The target was ADP-heptose synthase, a bifunctional sugar kinase/adenylyltransferase from Methylacidiphilum.

Target sequence: MNDLSMLPPAGQNFWFIPMEQVALFRRFLKGKRVVVTNGCFDLFHVGHLTLLNEAKKLGDFLWVGINGDQSVRELKGDNRPFFPAWERAAIVGSLKGIDAVTIFTEKRATRFLSLVKPAVYVKGADYTSQSLDQEEKEVLSSCQALIKFIPLYPDRSTSSTVERIRKGSLMAEQNK

Starting nanobody (VHH), numbered sequentially along the chain: EVQLVESGGGLVQAGGSLRLSCVASGILVSESMLAWYRQPPGNERDWVATILEDLTAYADSVKGRFTVSRDNAKNTLYLQMNSLEPEDTATYYCWDFGNRIWGQGTLVTVSS

This is the structural model for those sequences.
């Protein structure tokens, strides 16, 4: 079992920032236009990449929040995540344009958002301000964050990929 | 050029205390975001504690036992380690986030 300790920032193109350091790092970044997005980022795909690339264009520092393993199980079911949080964080953090990654253990990003206080919060196109959780809306409003929606890449999601694999496996068994 | 030099490591019995020092040159400790990390034998470096201005943060494994502080007049960062356990055995490094510079490290060995 891998420890949750991440590589220190030396020799890396991104910062792994534990929840305990988020407030300090935010102060360290005063004067930067901080952009946040969050998600599970399990079975990484081009839809994730598109979202992250567009988010980076909106500010100086792109900080990605990643759901912990238990949080993903609660959101997506007992068969998820396919990759543990530290692997998902390492993969996302290694992408060009990602400045920082934080794993949060809560089901919602509310506490993470309240500590980061982003200038811009980014979500996929299927979200509107009316579809966001009320506590998340309140946090984003309190720090005057702009909410931006990025079009999702059609038919590219972890859930749809899993379903295609499951259907293919069922078809293979039937054709035996 | 920025340099960080750790000292104060050594052998200590479980339950004991030790204070590590990190003397900085080329930066002002009072204005820098600085951290302690540790590397247990055969393992990767783990975060221990961070200080910036009036803010401090600690890894869960050391909360209540370790205290990060600084002496601005001596341009020195400290780590006070109390209630030491064998699991605290490691090489301890100071780290400057601004310049991304490590010190050379100081070894702490905690015997049972």
């Amino acid at each position: 079992m891998n420890d949750l300790s991440m590589l220190p920032p030396a020799g890396q193109n991104f910062w792994f920032i534990p929840m305990e350091q988020v407030a300090l790092f935010r102060r360290f970044l005063k004067g930067k236009r901080v952009v946040v997005t969050n998600g599970c980022f399990d079975l990484f795909h081009v839809g994730h990449l598109t979202l992250l690339n567009e988010a980076k264009k909106l500010g100086d520092f792109l900080w990605v929040g990643i759901n912990g393993d238990q949080s993903v199980r609660e959101l997506k079911g007992d068969n998820r995540p396919f990759f543990p949080a530290w692997e998902r964080a390492a993969i996302v953090g290694s992408l060009k344009g990602i400045d920082a990654v934080t794993i949060f253990t809560e089901k919602r990003a509310t506490r993470f958002l309240s500590l980061v206080k982003p200038a811009v919060y980014v979500k996929g196109a299927d979200y509107t301000s009316q579809s966001l959780d009320q506590e998340e809306k309140e946090v984003l409003s309190s720090c005057q964050a702009l909410i931006k929606f990025i079009p999702l890449y059609p038919d590219r999601s972890t859930s749809s990929t899993v379903e295609r694999i499951r259907k293919g496996s069922l078809m293979a068994e039937q054709n035996k | 050029e920025v340099q960080l030099v750790e000292s104060g490591g050594g052998l200590v019995q479980a339950g004991g205390s030790l204070r590590l020092s990190c003397v900085a040159s080329g930066i002002l400790v009072s204005e820098s975001m600085l951290a302690w990390y540790r590397q247990p034998p055969g393992n990767e470096r783990d975060w221990v504690a961070t200080i910036l201005e009036d803010l401090t943060a600690y890894a869960d494994s050391v909360k209540g036992r370790f205290t990060v502080s600084r002496d601005n007049a001596k341009n020195t960062l400290y780590l006070q380690m109390n209630s030491l356990e064998p699991e605290d055995t490691a090489t301890y490094y100071c780290w400057d986030f601004g310049n991304r510079i490590w010190g050379q490290g100081t070894l702490v060995t905690v015997s049972s």

All structures and binding outcomes were computed predictions, and none was measured.

## Candidate 1: Met33Leu and Gly98Gln

The binder's Met33, in CDR1, lay against target Leu24, Phe25 and Phe28, while Gly98 in CDR3 only grazed target Phe28. Bearing the Met33Leu and Gly98Gln replacements, the binder was predicted to bind more strongly than the starting design, and it became the incumbent.

Leu33 kept the contacts with both phenylalanines, and Gln98 settled against target Phe28. Binder Trp95 and Arg100 lost target Trp15, and binder Phe97 lost Phe28. A better-fitting leucine or the added glutamine surface may have outweighed these losses, but neither replacement was tested alone.

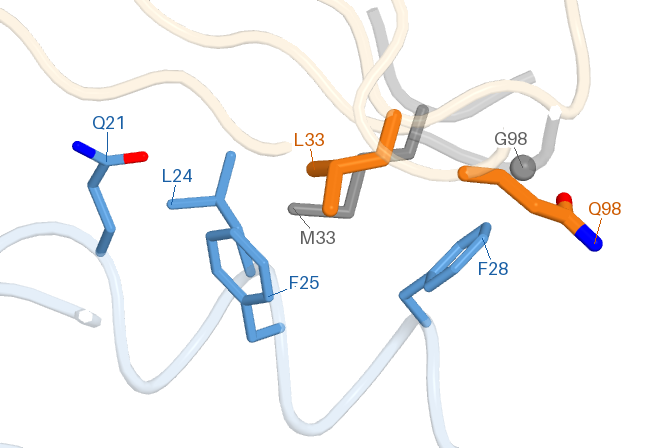
Met33Leu and Gly98Gln, with old side chains in gray, new ones in orange, and target Gln21, Leu24, Phe25 and Phe28 in blue. Only one of the repeated predictions is pictured each time, with dashes for its possible hydrogen bonds; the text goes by what most predictions agree on, which may be fewer bonds.

## Candidate 2: Leu55Tyr

Leu55 in the binder's CDR2 rested on target Leu24 and Arg27. Versus the incumbent, Leu55Tyr was predicted to bind far worse. The candidate could not be placed reliably on the target, perhaps because a long, rigid ring did not fit where the leucine had.

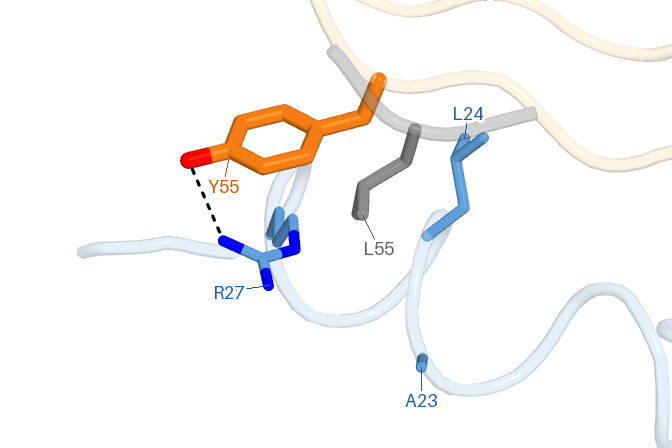
Leu55Tyr beside target Ala23, Leu24 and Arg27.

## Candidate 3: Ala57Ile

The binder's Ala57, also in CDR2, made only glancing contact with target Glu20, Gln21 and Leu24. Ala57Ile left predicted affinity greatly diminished relative to the incumbent.

Ile57 made fuller contact with target Gln21 and Leu24, so the contacts alone did not explain the loss. Its branched bulk may have kept the neighbouring residues from seating properly.

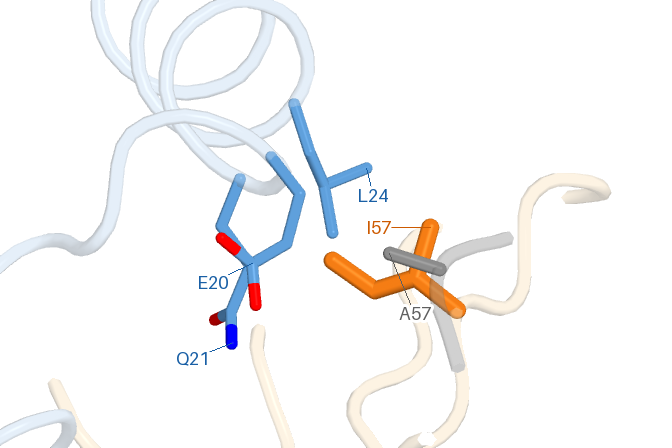
Ala57Ile with target Glu20, Gln21 and Leu24.

## Candidate 4: Glu31Pro and Thr56Ser

Glu31 in CDR1 brushed target Phe28, and Thr56 in CDR2 brushed target Leu24. Carrying Glu31Pro and Thr56Ser, the binder was expected to bind much less strongly than the incumbent.

Pro31 made no consistent contact, and Ser56 stayed at the fringe of target Leu24. Such small changes did not account for the result. Proline restricts the backbone and may have distorted CDR1, though its effect was not isolated.

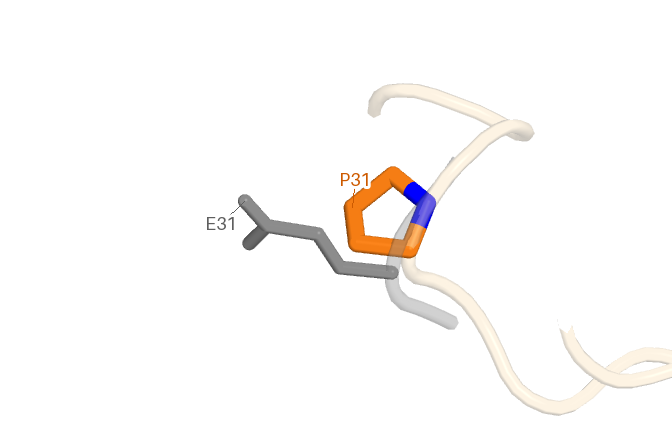
Glu31Pro, with no target residue near enough to be drawn.

## Candidate 5: Leu52Phe and Glu53Trp

In CDR2, Leu52 sat against target Leu24, Arg27 and Phe28, and Glu53 formed a salt bridge with that arginine. Against the incumbent, Leu52Phe with Glu53Trp bound far worse in the predictions.

No dependable binding arrangement emerged. The pair removed a complementary charge and put two large rings beside the target helix, and either change could have disrupted the fit.

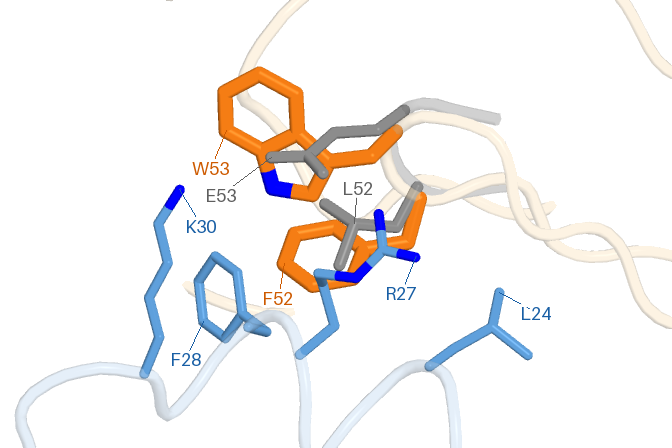
Leu52Phe and Glu53Trp laid onto the earlier design's pose, with target Leu24, Arg27, Phe28 and Lys30.

## Candidate 6: Glu53Leu and Phe97Leu

The binder's Glu53 paired with target Arg27, while Phe97 in CDR3 leaned on target Phe25. With Glu53Leu and Phe97Leu, computed affinity fell far below the incumbent's.

The candidate's position on the target was uncertain. Leucine can supply neither a salt bridge nor contact between aromatic rings, so both replacements were plausible causes.

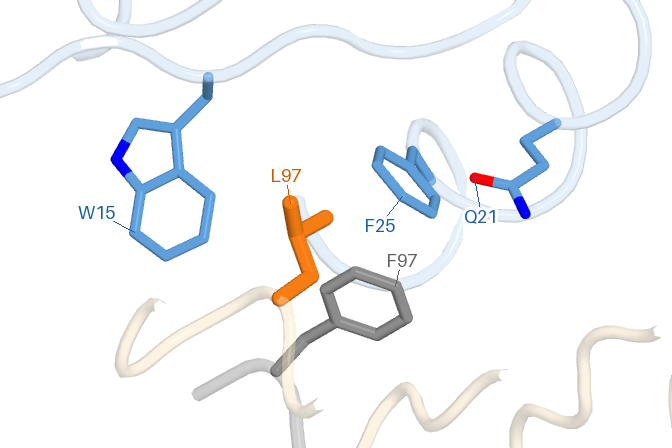
Phe97Leu near target Trp15, Gln21 and Phe25.

## Candidate 7: Glu53Gly and Leu55Lys

Both CDR2 residues engaged target Arg27, Glu53 through its charge and Leu55 through packing that extended to target Leu24. Bearing Glu53Gly and Leu55Lys, the binder was predicted to bind much more weakly than the incumbent.

The modelled complex was too uncertain to assign contacts. Removing an acid and adding a lysine near the target's arginine may have turned attraction into repulsion, while also giving up nonpolar packing.

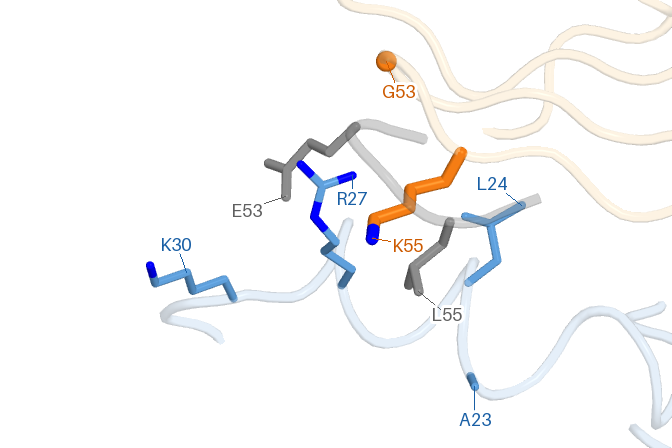
Leu55Lys and Glu53Gly with target Ala23, Leu24, Arg27 and Lys30.

## Candidate 8: Leu33Val

The binder's Leu33, inherited from the first candidate, contacted target Phe25 and Phe28. Versus the incumbent, Leu33Val was predicted to bind better, and it was carried forward with Gln98 as the new incumbent.

The binder shifted on the target, bringing Val33 against target Trp15 and Phe25. In the framework, Tyr37 gained contact with target Leu4, and both Tyr37 and Trp47 gained hydrogen bonds to target Gln21. Target Arg27 lost its contact with binder Leu52 and its salt bridges to binder Glu53 and Asp54. The shorter valine probably allowed a new seating in which the framework contacts more than repaid the lost charge pairs.

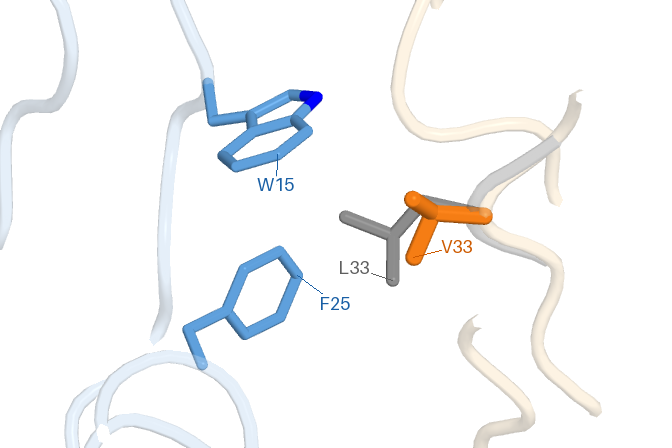
Leu33Val with target Trp15 and Phe25, the old binder laid onto the new pose.

## Candidate 9: Arg100Ile

In the new seating, Arg100 in CDR3 lay along target Leu7 and Phe14 and hydrogen-bonded to the backbone of target Pro8, Pro9 and Phe14. Arg100Ile sharply diminished predicted affinity relative to the incumbent.

Ile100 only skimmed target Leu4, Leu7 and Pro8. Being shorter and without side-chain hydrogen-bond donors, isoleucine probably could neither fill this target loop nor engage its backbone.

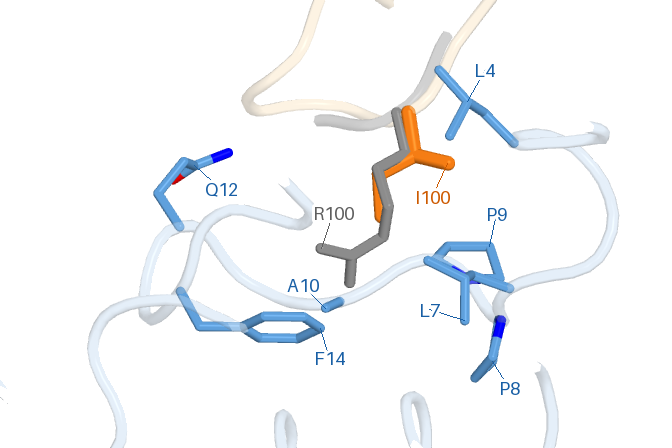
Arg100Ile with target Leu4, Leu7, Pro8, Pro9, Ala10, Gln12 and Phe14.

## Candidate 10: Thr56Tyr and Phe97Leu

The binder's Thr56 lightly touched target Leu24 and Arg27, and its Phe97 now rested on target Pro18 and Phe25. With Thr56Tyr and Phe97Leu, the binder was expected to bind less strongly than the incumbent.

Tyr56 remained peripheral despite its size. Leu97 kept target Phe25 but exchanged Pro18 for Trp15, and binder Trp47 lost its hydrogen bond to target Gln21. These changes suggested a poorer fit around position 97, although a cost from the tyrosine could not be excluded.

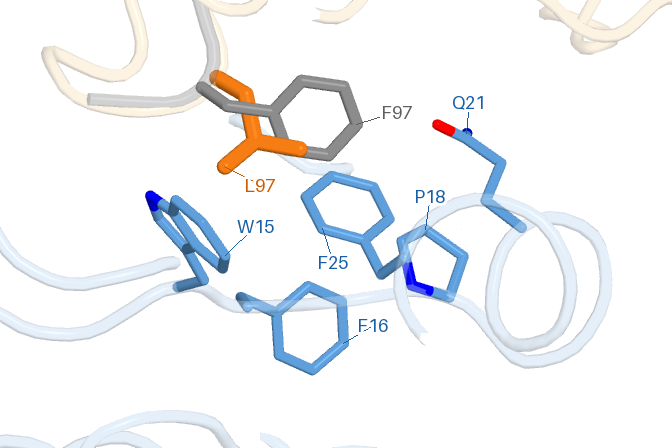
Phe97Leu among target Trp15, Phe16, Pro18, Gln21 and Phe25.

## Candidate 11: Thr50Tyr and Ala57Ile

Thr50 and Ala57 in CDR2 both met target Leu24, and Thr50 also hydrogen-bonded to target Gln21. Compared with the incumbent, Thr50Tyr with Ala57Ile was modelled as binding far worse.

No reliable placement was found. Enlarging two small residues that already touched the helix probably overcrowded it, in keeping with the result for Ala57Ile alone in the earlier seating.

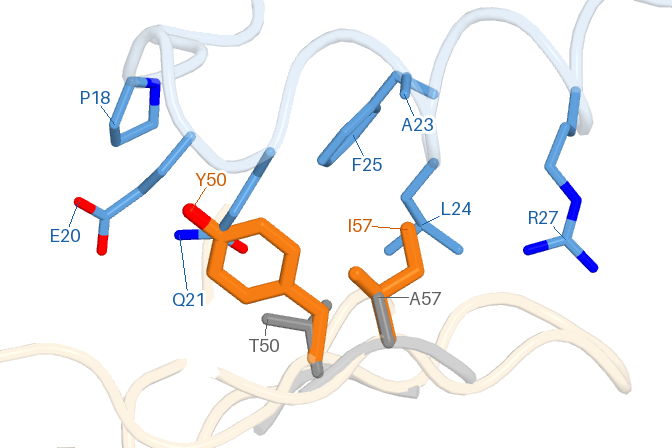
Thr50Tyr and Ala57Ile laid onto the earlier design's pose, with target Pro18, Glu20, Gln21, Ala23, Leu24, Phe25 and Arg27.

## Candidate 12: Leu52Phe and Phe97Leu

The binder's Leu52 lay against target Phe25 and Phe28, and its Phe97 against target Pro18 and Phe25. Predicted affinity with Leu52Phe and Phe97Leu dropped far below that of the incumbent.

The complex was poorly defined. The swap preserved the binder's composition, which suggested that the shape of each side chain around target Phe25 mattered more than total hydrophobicity.

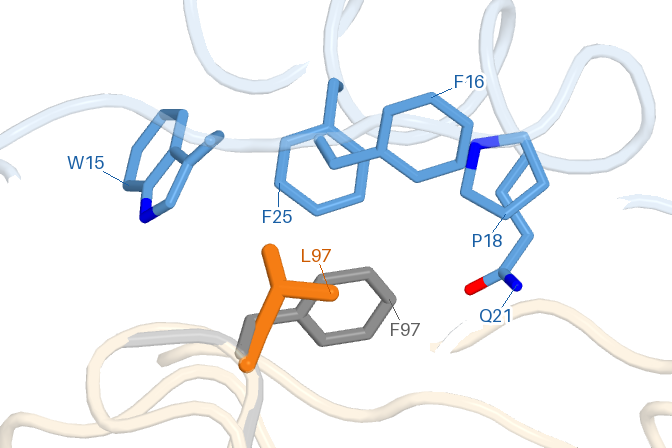
Phe97Leu laid onto the earlier design's pose, with target Trp15, Phe16, Pro18, Gln21 and Phe25.

## Candidate 13: Phe97Gly

This replacement removed the CDR3 ring that contacted target Pro18 and Phe25. Bearing Phe97Gly, the binder was predicted to bind much less strongly than the incumbent.

Its placement on the target was unresolved. Glycine probably left a gap in the nonpolar interface and may also have loosened the loop.

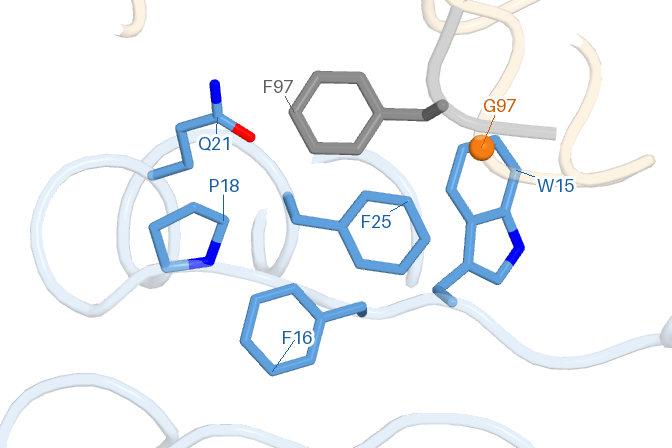
Phe97Gly with target Trp15, Phe16, Pro18, Gln21 and Phe25.

## Candidate 14: Phe97Tyr

Here the same binder ring, seated on target Pro18 and Phe25, received a hydroxyl group. Versus the incumbent, Phe97Tyr was predicted to bind far worse.

Tyr97 kept target Phe25, lost Pro18, and both touched and hydrogen-bonded to Gln21. Meanwhile, binder Trp47 lost its own bond to that glutamine, and binder Leu55 lost target Leu24. Accommodating the hydroxyl apparently disturbed more than the new bond was worth.

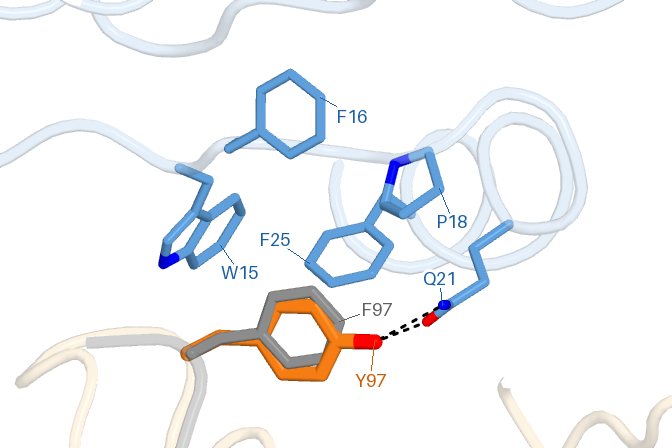
Phe97Tyr beside target Trp15, Phe16, Pro18, Gln21 and Phe25.

## Candidate 15: Arg100Tyr

The binder's Arg100 contacted target Leu7 and Phe14 and bonded to the target backbone at Pro8, Pro9 and Phe14. With Arg100Tyr, predicted affinity was roughly retained, and the incumbent stayed in place.

Tyr100 lay against target Leu7, Phe14 and Phe16 and hydrogen-bonded to the backbone of both phenylalanines. Positive charge therefore seemed dispensable, provided the side chain combined reach, packing surface and backbone hydrogen bonds.

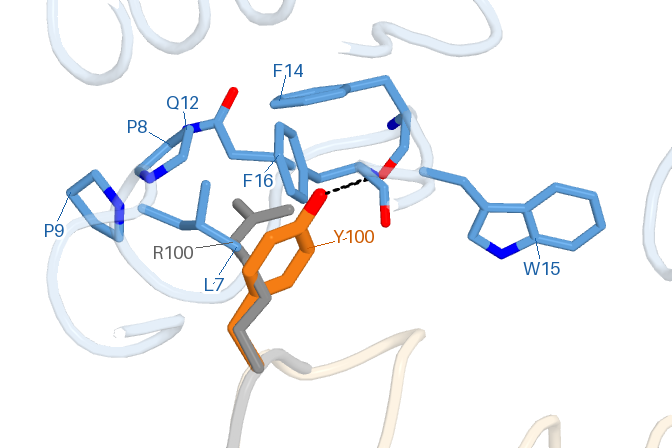
Arg100Tyr with target Leu7, Pro8, Pro9, Gln12, Phe14, Trp15 and Phe16.

## Candidate 16: Phe97Leu and Arg100Trp

In CDR3, Phe97 met target Pro18 and Phe25, while Arg100 held the target loop from Leu7 to Phe14 through packing and backbone bonds. Carrying Phe97Leu and Arg100Trp, the binder was expected to bind much more weakly than the incumbent.

Leu97 retained only target Phe25. Trp100 spread over target Leu7, Pro8, Phe14 and Phe16 but made no backbone hydrogen bonds. Binder Thr50 and Gln98 gained packing against target Gln21 and Trp15, respectively, while binder Trp47 lost its bond to Gln21. The added packing apparently did not offset the lost bonds and the smaller residue at 97, though the two replacements could not be judged separately.

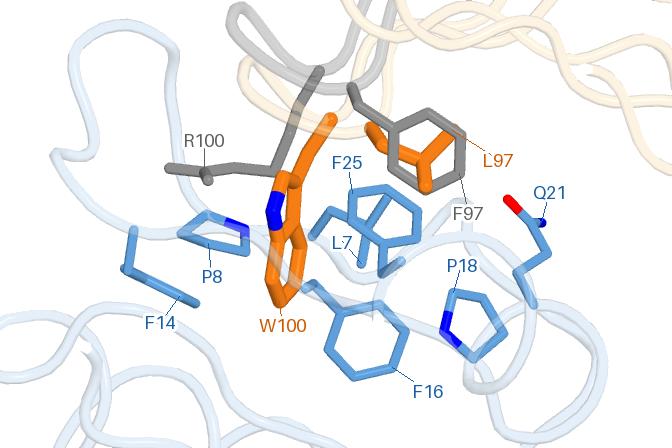
Arg100Trp and Phe97Leu with target Leu7, Pro8, Phe14, Phe16, Pro18, Gln21 and Phe25.

## Candidate 17: Glu53Lys

The binder's Glu53, no longer in a salt bridge, rested against target Phe28. Glu53Lys left computed affinity greatly diminished versus the incumbent.

No trustworthy arrangement was obtained. Target Arg27 and Lys30 make this end of the helix positive, so the charge reversal may have introduced repulsion even without a direct pair to break.

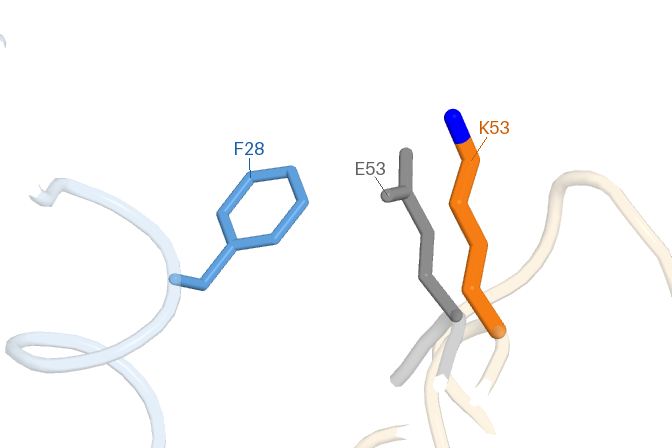
Glu53Lys laid onto the earlier design's pose, with target Phe28.

## The resulting design

Candidate 8 was the best overall. It differed from the start by Met33Val, reached by way of leucine, and Gly98Gln. It was predicted to bind far better than the starting nanobody, and its interface was modelled with confidence.

Final sequence: EVQLVESGGGLVQAGGSLRLSCVASGILVSESVLAWYRQPPGNERDWVATILEDLTAYADSVKGRFTVSRDNAKNTLYLQMNSLEPEDTATYYCWDFQNRIWGQGTLVTVSS

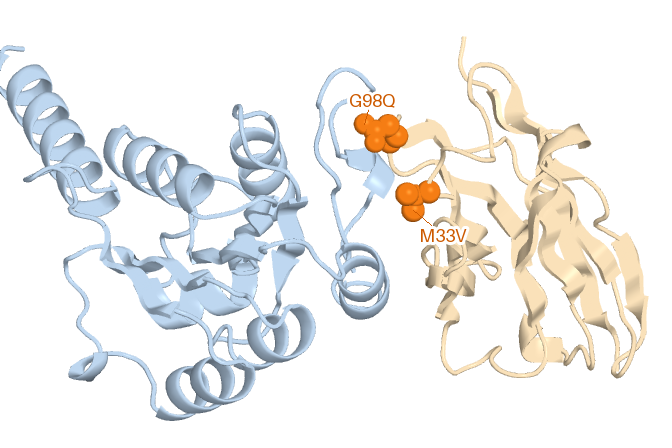
The whole final complex, with the target in pale blue, the binder in pale orange and the side chains that differ from the start as orange spheres.

## What the predictions favored

The predictions favored a closely fitted nonpolar surface around target Leu24, Phe25 and Phe28, extending to Trp15 and Pro18. On the binder, this meant a compact valine at 33, leucines at 52 and 55, a small alanine at 57 and phenylalanine at 97. Glutamate remained the preferred residue at 53, near the positive end of the target helix.

Polar contacts complemented that surface. Binder Tyr37, Trp47 and Thr50 hydrogen-bonded to target Gln21, and binder Gln98 to target Trp15, although the glutamine's own contribution was never isolated. Binder Tyr37, Trp95 and Trp102 gathered around target Leu4, with Trp102 also bonding to target Ser5, but these aromatic residues were never varied. At binder position 100, the predictions favored a long side chain that both packed against the target loop and bonded to its backbone, as arginine and tyrosine did about equally well.

They disfavored tyrosine at 55, isoleucine at 57 or 100, lysine at 53, and either removing or hydroxylating the ring at 97. Larger rings at 50 and 52, proline at 31 and leucine at 97 were also suspect, though tested only in pairs. Added bulk along the target helix repeatedly accompanied weaker predicted binding, whereas the one gain traced to a single replacement came from shortening a side chain.